Scientist: The target is a Brevundimonas protein containing a ChaN domain, from the haem-binding uptake Tiki superfamily. Our sequence may cover just one domain of it.

Target sequence: MFGSLLALALAQTVCAAPPGVSDLLDRNPRIVVVGETHGTAETPAAFARIVCEAAARGPVTVALELPQPMQPQLDAFLAADSETEARAALDGTWFMNPRIDDGRTSRAMLDMMQVVRRLRVERRDVAIVAFQPGSQRPREFPQSYYELDMGYLLSRAAIDRPQARVFALVGNIHAGKKENANFPGLGLPAAAHLPADETVTLYVAQQGGDAWNCTSDCGVHPVPARYDAEARGLVLGGYGDGAYDGVLALGPSTASPPVTRQATD

Starting nanobody sequence: QVQLVESGGGLVQPGGSLRLSCAASRSISSGSVVGWYRQAPGKERESVASHMSGTPAYYADSVKGRFTISRDNAKNTVYLQMNSLKPEDTAVYYCTTGSMDLLELSWGQGTQVTVSS

Computed backbone of the complex, before any changes:
Amino acid sequence: MFGSLLALALAQTVCAAPPGVSDLLDRNPRIVVVGETHGTAETPAAFARIVCEAAARGPVTVALELPQPMQPQLDAFLAADSETEARAALDGTWFMNPRIDDGRTSRAMLDMMQVVRRLRVERRDVAIVAFQPGSQRPREFPQSYYELDMGYLLSRAAIDRPQARVFALVGNIHAGKKENANFPGLGLPAAAHLPADETVTLYVAQQGGDAWNCTSDCGVHPVPARYDAEARGLVLGGYGDGAYDGVLALGPSTASPPVTRQATD
Amino acid sequence: QVQLVESGGGLVQPGGSLRLSCAASRSISSGSVVGWYRQAPGKERESVASHMSGTPAYYADSVKGRFTISRDNAKNTVYLQMNSLKPEDTAVYYCTTGSMDLLELSWGQGTQVTVSS
């Protein structure tokens, strides 16, 4: 009993991934795709904790829904020895563009990236890759081709570091394994192009609260309560008519605005 | 909580044209997906067209080349131009807006289109 008190204190100061994540990591999947509602504080924070636990087990590649042209700046971010130096590596990038308001450039996303950088400073084998197709594209580029390209880039992340396990954070529509009838023209989502037997896709549950997004105007908007608001942790098993391999319940969400916005805005 | 109201439906002869309008009660951001669905009697609802800025519009194979989706964000309005109408196009047409991020669509009440001699 009393040795447990010291162990509990150590667990509180180290990676504390959501309940059920250790069971996922014990299965050692090649690729884990976490589908989020953009613009929340809880999902990037939980993703950082998952990566933190995974990095204790072996090499990790973190794949982020950021434009490929940012890759040199992400490499510089990861190589930086301080938060301030890392933050400066992003200056002038898409991430710091104040016109990008869709929740992928949030404070919480930056904080998650700083956790990954600190893991590298602590000598964990981690990398960050951008897998959003970001090259100049012809106007009217079909969404289904975009999904295929995202899937290709995720596959490349796995091939380029074959000893590492890939953990991807992406909008939930891209993490699905099936076409979504509400969004025809998407075709197969990005994750559906990955080897099914090597990939686990997770749906971050919508349990109410708020997110930063542009459903009407850009700002703070409610998140639907479509899942038991008291559920917590990872439950493996099909969700969304088999579109996802598991559900990650983090509770009602809090909006996380873009890093370029003031806290009160 | 966006409310959508369709208009412009009616009776038209085969080969005719109609333009459907969908008025939104709130602004439709450029990042929103807009769309049109239809449901014929005794059939399941099907997608007709959808669009998000920066990508080509999607059209069902049965309407491709005949129907055009567009939007006027200043008027909070979505349009469906329907040309070369066929009896098989007879249905209730529904306007939608939504976010792939939330995996949800808002729906209008629908407008009847009847293509008949």

What is the site like?

Colleague: It is mostly loops. The nanobody's CDR3 lies against target Thr37, His38, Asn172, Ile173 and Arg226. CDR2 meets the target loop around Phe141, and CDR1 the one around Thr215. All three CDRs and part of the framework gather around the target stretch from Ala181 to Gly185, which includes hydrophobic Phe183 and Pro184. Numbering is sequential along each chain and follows no antibody scheme. All structures and outcomes here are computed predictions, with nothing measured in a lab.

Scientist: What happens when the nanobody takes Pro56→Tyr in CDR2 and Glu104→Leu in CDR3?

Colleague: Predicted binding is weaker, so the starting sequence remains our working design, against which variants are compared. Tyr56 keeps proline's contacts with target Glu140, Phe141 and Pro142 and adds a backbone hydrogen bond to Phe141. Leu104 still rests against target Arg226 but has no charge to form glutamate's salt bridge. That loss could contribute, as could the bulk of tyrosine, but the pair does not separate them.

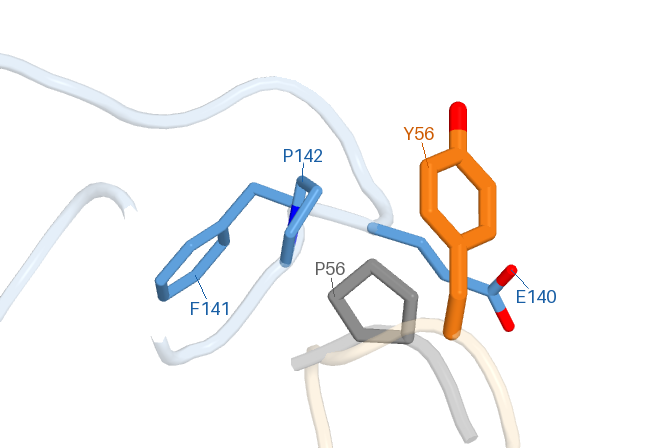
Pro56→Tyr beside target Glu140, Phe141 and Pro142, with the old side chain gray, the new one orange and target residues blue. Only one of the repeated predictions is pictured each time, with dashes for its possible hydrogen bonds; the text follows the consensus of the predictions, so the two can differ.

Scientist: How about Thr55→Lys in CDR2 with Met100→Trp in CDR3?

Colleague: This variant is strongly disfavored by the calculation. In the working design, Thr55 only grazes target Glu140, Phe141 and Gln143, while Met100 nestles against target Ile173 and Phe183. The variant has no reliable placement, so its contacts are unknown. A rigid indole may not fit where flexible methionine does, though the lysine could also be responsible.

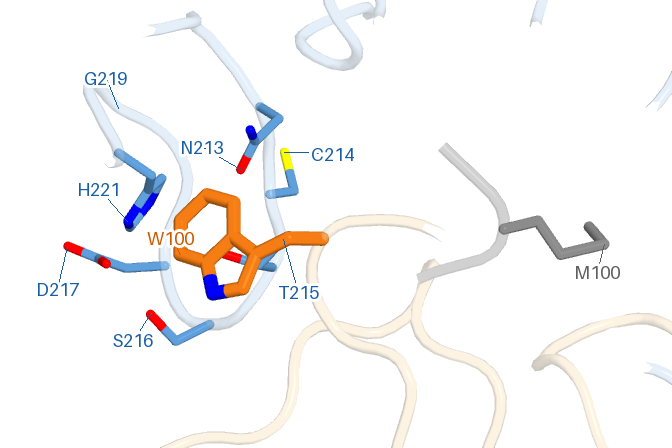
Met100→Trp, overlaid on the working design's pose, near target Asn213 through Asp217, Gly219 and His221.

Scientist: And Ser99→Gly with Asp101→Glu, both in CDR3?

Colleague: They are predicted to impair binding severely. Ser99 has only marginal contact with target Phe183 and Thr215. Asp101 is closely engaged, lying against target Thr37 and His38, hydrogen-bonding to the His38 backbone and using its own backbone to bond with target Asn172. The altered complex is too uncertain to read. Glutamate's extra carbon might spoil that geometry, or glycine might loosen the loop.

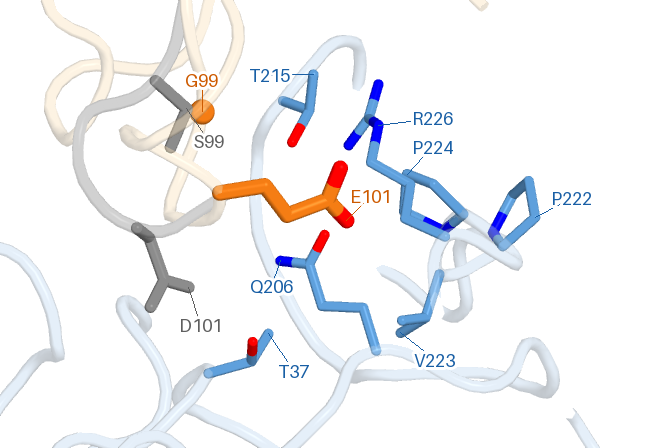
Asp101→Glu and Ser99→Gly, with target residues including Thr37, Gln206, Thr215 and Arg226.

Scientist: What do Gly54→Asn in CDR2 and Leu105→Lys in CDR3 do?

Colleague: The pair is predicted to be neutral, and the working design stays. Position 54 trades faint contact with target Glu140 and Phe141 for equally faint contact with Arg137. Leu105 touches target Asn182 and Phe183, whereas lysine leaves Phe183 and hydrogen-bonds to the Asn182 backbone, perhaps an even exchange. The salt bridge from nanobody Glu104 to target Arg226 also disappears, which suggests it is dispensable.

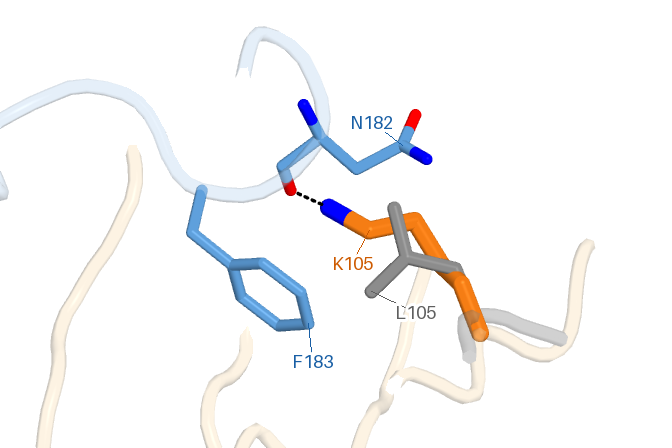
Leu105→Lys next to target Asn182 and Phe183.

Scientist: What about Pro56→Ala together with Leu105→Val?

Colleague: This variant is predicted to bind better and becomes the working design. Ala56 gives up contact with target Pro142 but stays against Glu140 and Phe141, and its backbone now hydrogen-bonds to the backbones of target Arg139 and Phe141. Proline has no amide hydrogen and restricts the chain, so replacing it plausibly helps the loops pair. Tyrosine also bonds to Phe141, but not to Arg139. Val105 preserves leucine's contacts with target Asn182 and Phe183. The visible gain is at position 56, though neither swap is tested alone.

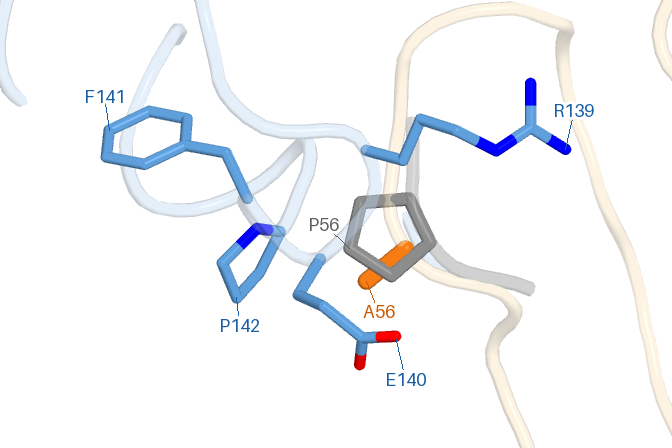
Pro56→Ala alongside target Arg139, Glu140, Phe141 and Pro142.

Scientist: What is the effect of Ser99→Gly with Leu103→Tyr in CDR3?

Colleague: That variant is predicted to bind far worse. In the working design, Leu103 fits against target Asn172, Ile173 and Tyr203, while Ser99 only brushes target Phe183 and Thr215. No dependable complex emerges after the swaps. Tyrosine may be too large for leucine's place, but Ser99→Gly is again a possible cause.

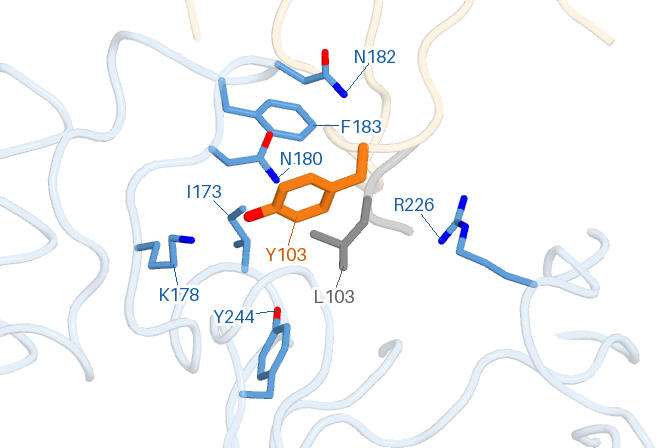
Leu103→Tyr, overlaid on the working design's pose, near target Ile173, Asn180, Asn182, Phe183 and Arg226.

Scientist: Within CDR2, how do Met52→His and Ala56→Gly fare?

Colleague: They are predicted to be deleterious. His52, like methionine, scarcely reaches target Gln143. Gly56 retains the backbone bond to target Phe141 but loses the one to Arg139, along with alanine's packing against Glu140 and Phe141. Alanine's methyl group may both fill space and steady the backbone, although an effect of histidine cannot be excluded.

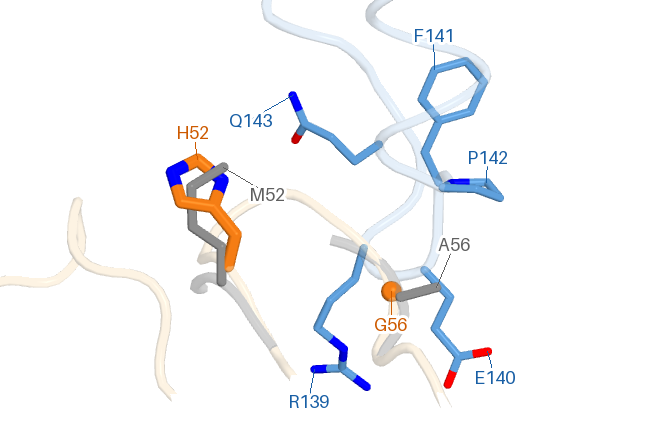
Ala56→Gly and Met52→His beside target Arg139 through Gln143.

Scientist: How does Val33→Pro in CDR1 with Ser99→Asn in CDR3 compare?

Colleague: Predicted binding is weaker, and the contacts do not clearly explain why. Pro33 touches target Phe183 as valine does, and Asn99 remains peripheral. Elsewhere there are mixed shifts: nanobody Ser29 loses its bond to the target Cys214 backbone, while nanobody Ser50 gains one to the target Pro184 backbone.

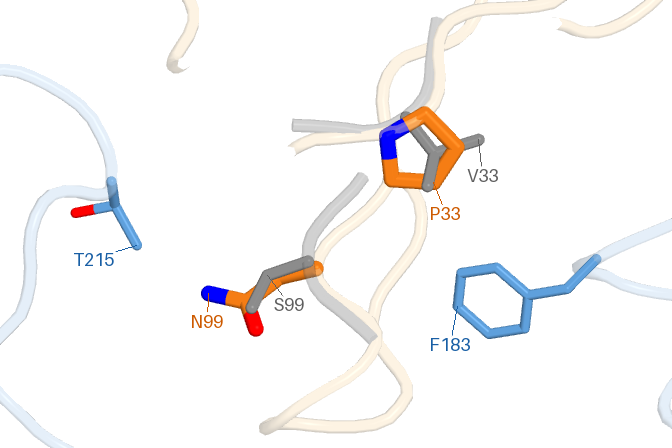
Val33→Pro and Ser99→Asn with target Phe183 and Thr215.

Scientist: What comes of Ser30→Gly in CDR1 and Met52→Phe in CDR2?

Colleague: Predicted binding is stronger, and both swaps join the working design. Position 30 has no stable contact before or after. Where Met52 hardly meets target Gln143, Phe52 lies against Gln143, Phe183, Pro184, Gly185 and Leu186. A hydrophobic ring seems to fill a space that the smaller, more polar histidine does not, making it the likelier contributor. Nearby, nanobody Ser50 gains a bond to the target Pro184 backbone, and framework Tyr37 gains contact with that proline while losing its bond to target Asn182.

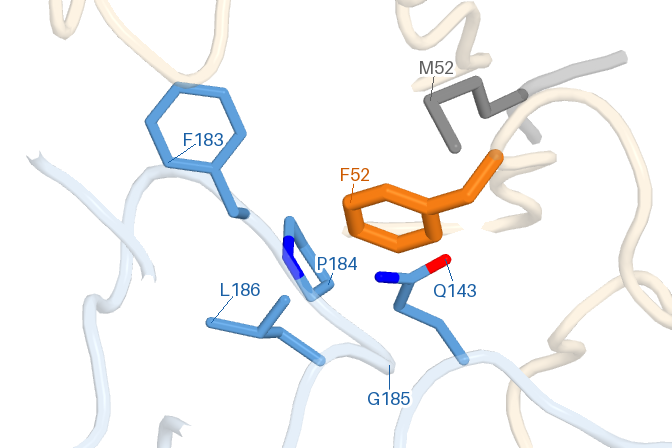
Met52→Phe with target Gln143 and Phe183 through Leu186.

Scientist: And Val33→Trp in CDR1, paired with Ala56→Gly?

Colleague: That is predicted to impair binding greatly. Trp33 extends valine's contact with target Phe183 to Asn182 and Pro184, but Gly56 loses its backbone bonds to target Arg139 and Phe141. Nanobody Leu103 also loses its backbone bond to target Arg226. The large ring may displace the nanobody while glycine slackens CDR2.

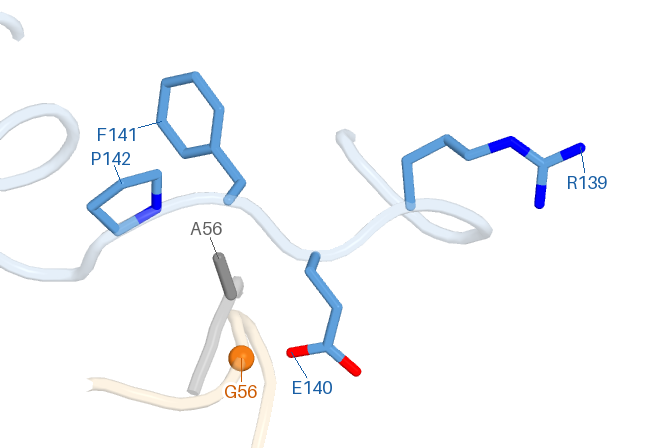
Ala56→Gly near target Arg139 through Pro142.

Scientist: What about Arg26→Pro in CDR1, with Leu102→Phe and Leu103→His in CDR3?

Colleague: The variant is predicted to bind worse. Pro26 loses arginine's contact with target Ser216. Phe102 still touches target Thr37 but lacks leucine's backbone bonds to Gln206 and Arg226. His103 bonds to target Asn180 and Asn182 and touches Tyr203, giving up packing against Asn172 and Ile173 and a backbone bond to Arg226. Side-chain swaps can thus disturb backbone bonds, and the new contacts apparently do not compensate.

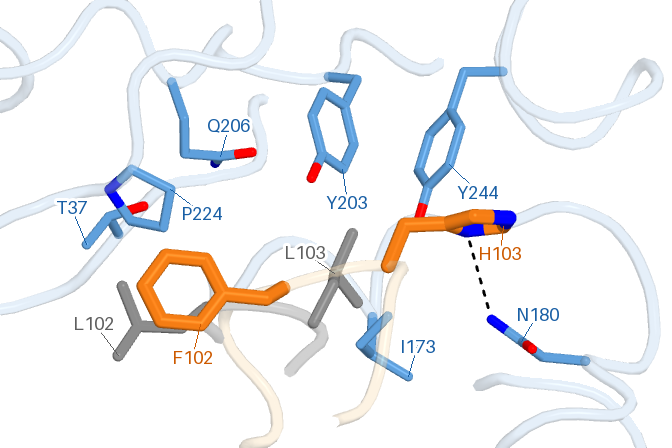
Leu102→Phe and Leu103→His among target residues including Thr37, Ile173, Asn180, Tyr203 and Gln206.

Scientist: How do Ser29→Asn in CDR1 and Val105→Asp in CDR3 do?

Colleague: Predicted binding is much weaker, with no trustworthy placement. Ser29 only skims target Cys214, whereas Val105 sits against target Asn182 and Phe183. Aspartate may be costly because it holds its charge close to that ring. Lysine, tolerated earlier, has a long chain that can carry its charge away.

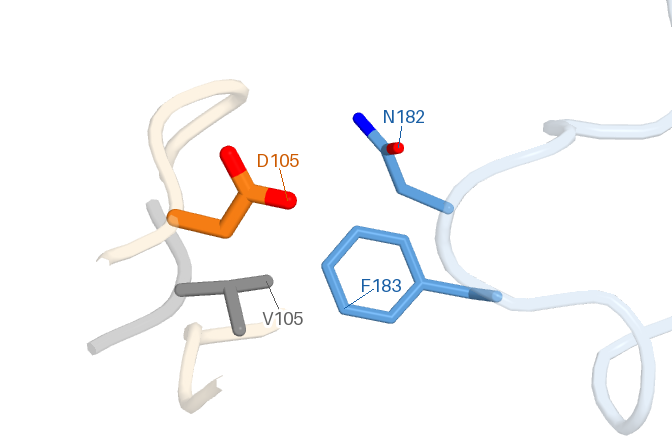
Val105→Asp beside target Asn182 and Phe183.

Scientist: What of Ser50→Leu in CDR2 with Ser99→Gly?

Colleague: The calculation strongly disfavors it and leaves the complex unresolved. Ser50 hydrogen-bonds to the target Pro184 backbone, which leucine's bulkier side chain cannot do. However, the earlier variants with Ser99→Gly show the same collapse, so Ser99 may support CDR3's shape despite its slight target contact.

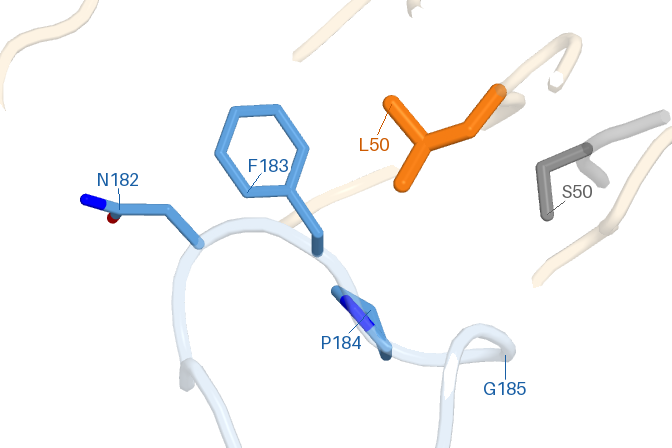
Ser50→Leu near target Asn182 through Gly185.

Scientist: And Gly31→Ile and Ser32→Asp in CDR1, with Thr55→Ser in CDR2?

Colleague: Together they are predicted to improve binding, and all enter the working design. Ile31 reaches target Thr215, where glycine has no lasting contact, and position 32 stays off the target. Thr55 rests against target Pro142 and Gln143, while Ser55 leaves Pro142 and hydrogen-bonds to Gln143. Either new contact could help. The gain comes despite nanobody Glu104 losing its salt bridge to target Arg226.

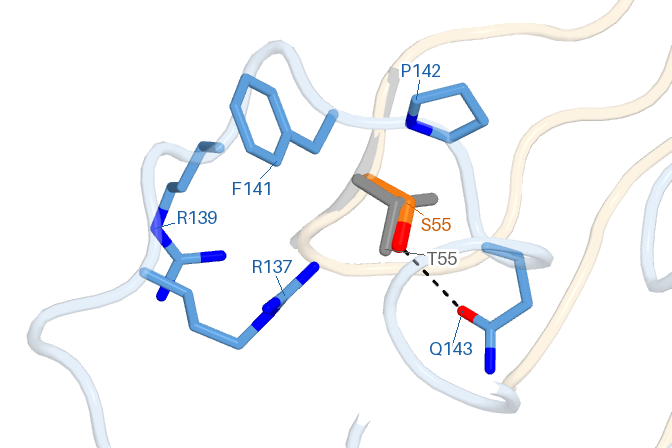
Thr55→Ser with target Arg137, Arg139, Phe141, Pro142 and Gln143.

Scientist: What do Gly54→Ala and Tyr58→Asp do in CDR2?

Colleague: They are predicted to be deleterious and are not kept. Position 54 remains at the fringe, near target Arg139. Tyr58 covers target Pro184 and Gly185, but Asp58 touches only Gly185, so losing the ring against proline is a plausible cost. Farther away, nanobody Ile31 leaves target Thr215, and nanobody Met100 loses its backbone bond to target Ile173.

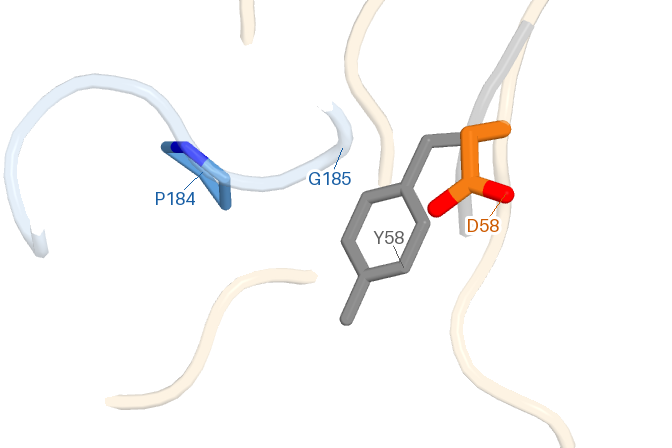
Tyr58→Asp beside target Pro184 and Gly185.

Scientist: Which design is best overall?

Colleague: The one carrying Ser30→Gly, Gly31→Ile, Ser32→Asp, Met52→Phe, Thr55→Ser, Pro56→Ala and Leu105→Val. It is predicted to bind far better than the start, with a confidently modelled interface.

Its sequence: QVQLVESGGGLVQPGGSLRLSCAASRSISGIDVVGWYRQAPGKERESVASHFSGSAAYYADSVKGRFTISRDNAKNTVYLQMNSLKPEDTAVYYCTTGSMDLLEVSWGQGTQVTVSS

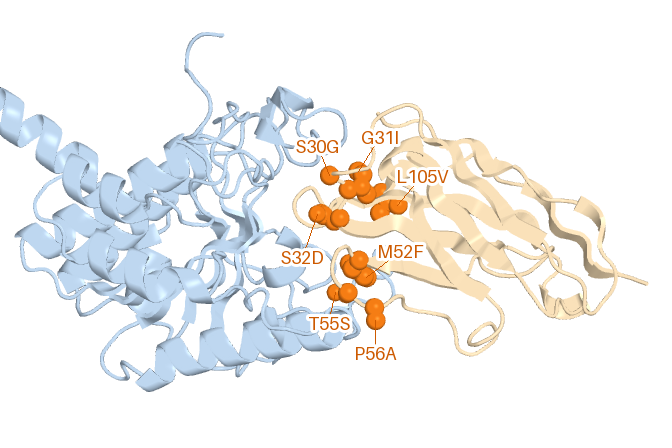
The whole final complex, with the target pale blue, the nanobody pale orange and side chains that differ from the start as orange spheres.

Scientist: So what does this target want from a binder?

Colleague: The predictions favor hydrophobic cover around target Phe183 and Pro184, supplied by nanobody Phe52, Tyr58, Val33, Met100 and Val105, with small, polar Ser50 bonding to the target backbone. They favor alanine at nanobody position 56 for backbone pairing with target Arg139 and Phe141, and a combination that sets Ser55 against target Gln143 and Ile31 against target Thr215. In CDR3, they favor keeping Asp101, Leu102 and Leu103 with their backbone bonds, while the Glu104 salt bridge looks optional.

Because the swaps come in groups, the warnings are inferences. The predictions disfavor nanobodies with glycine at 56 or 99, tryptophan at 33 or 100, aspartate at 58 or 105, leucine at 50, glutamate at 101, or rings at 102 and 103.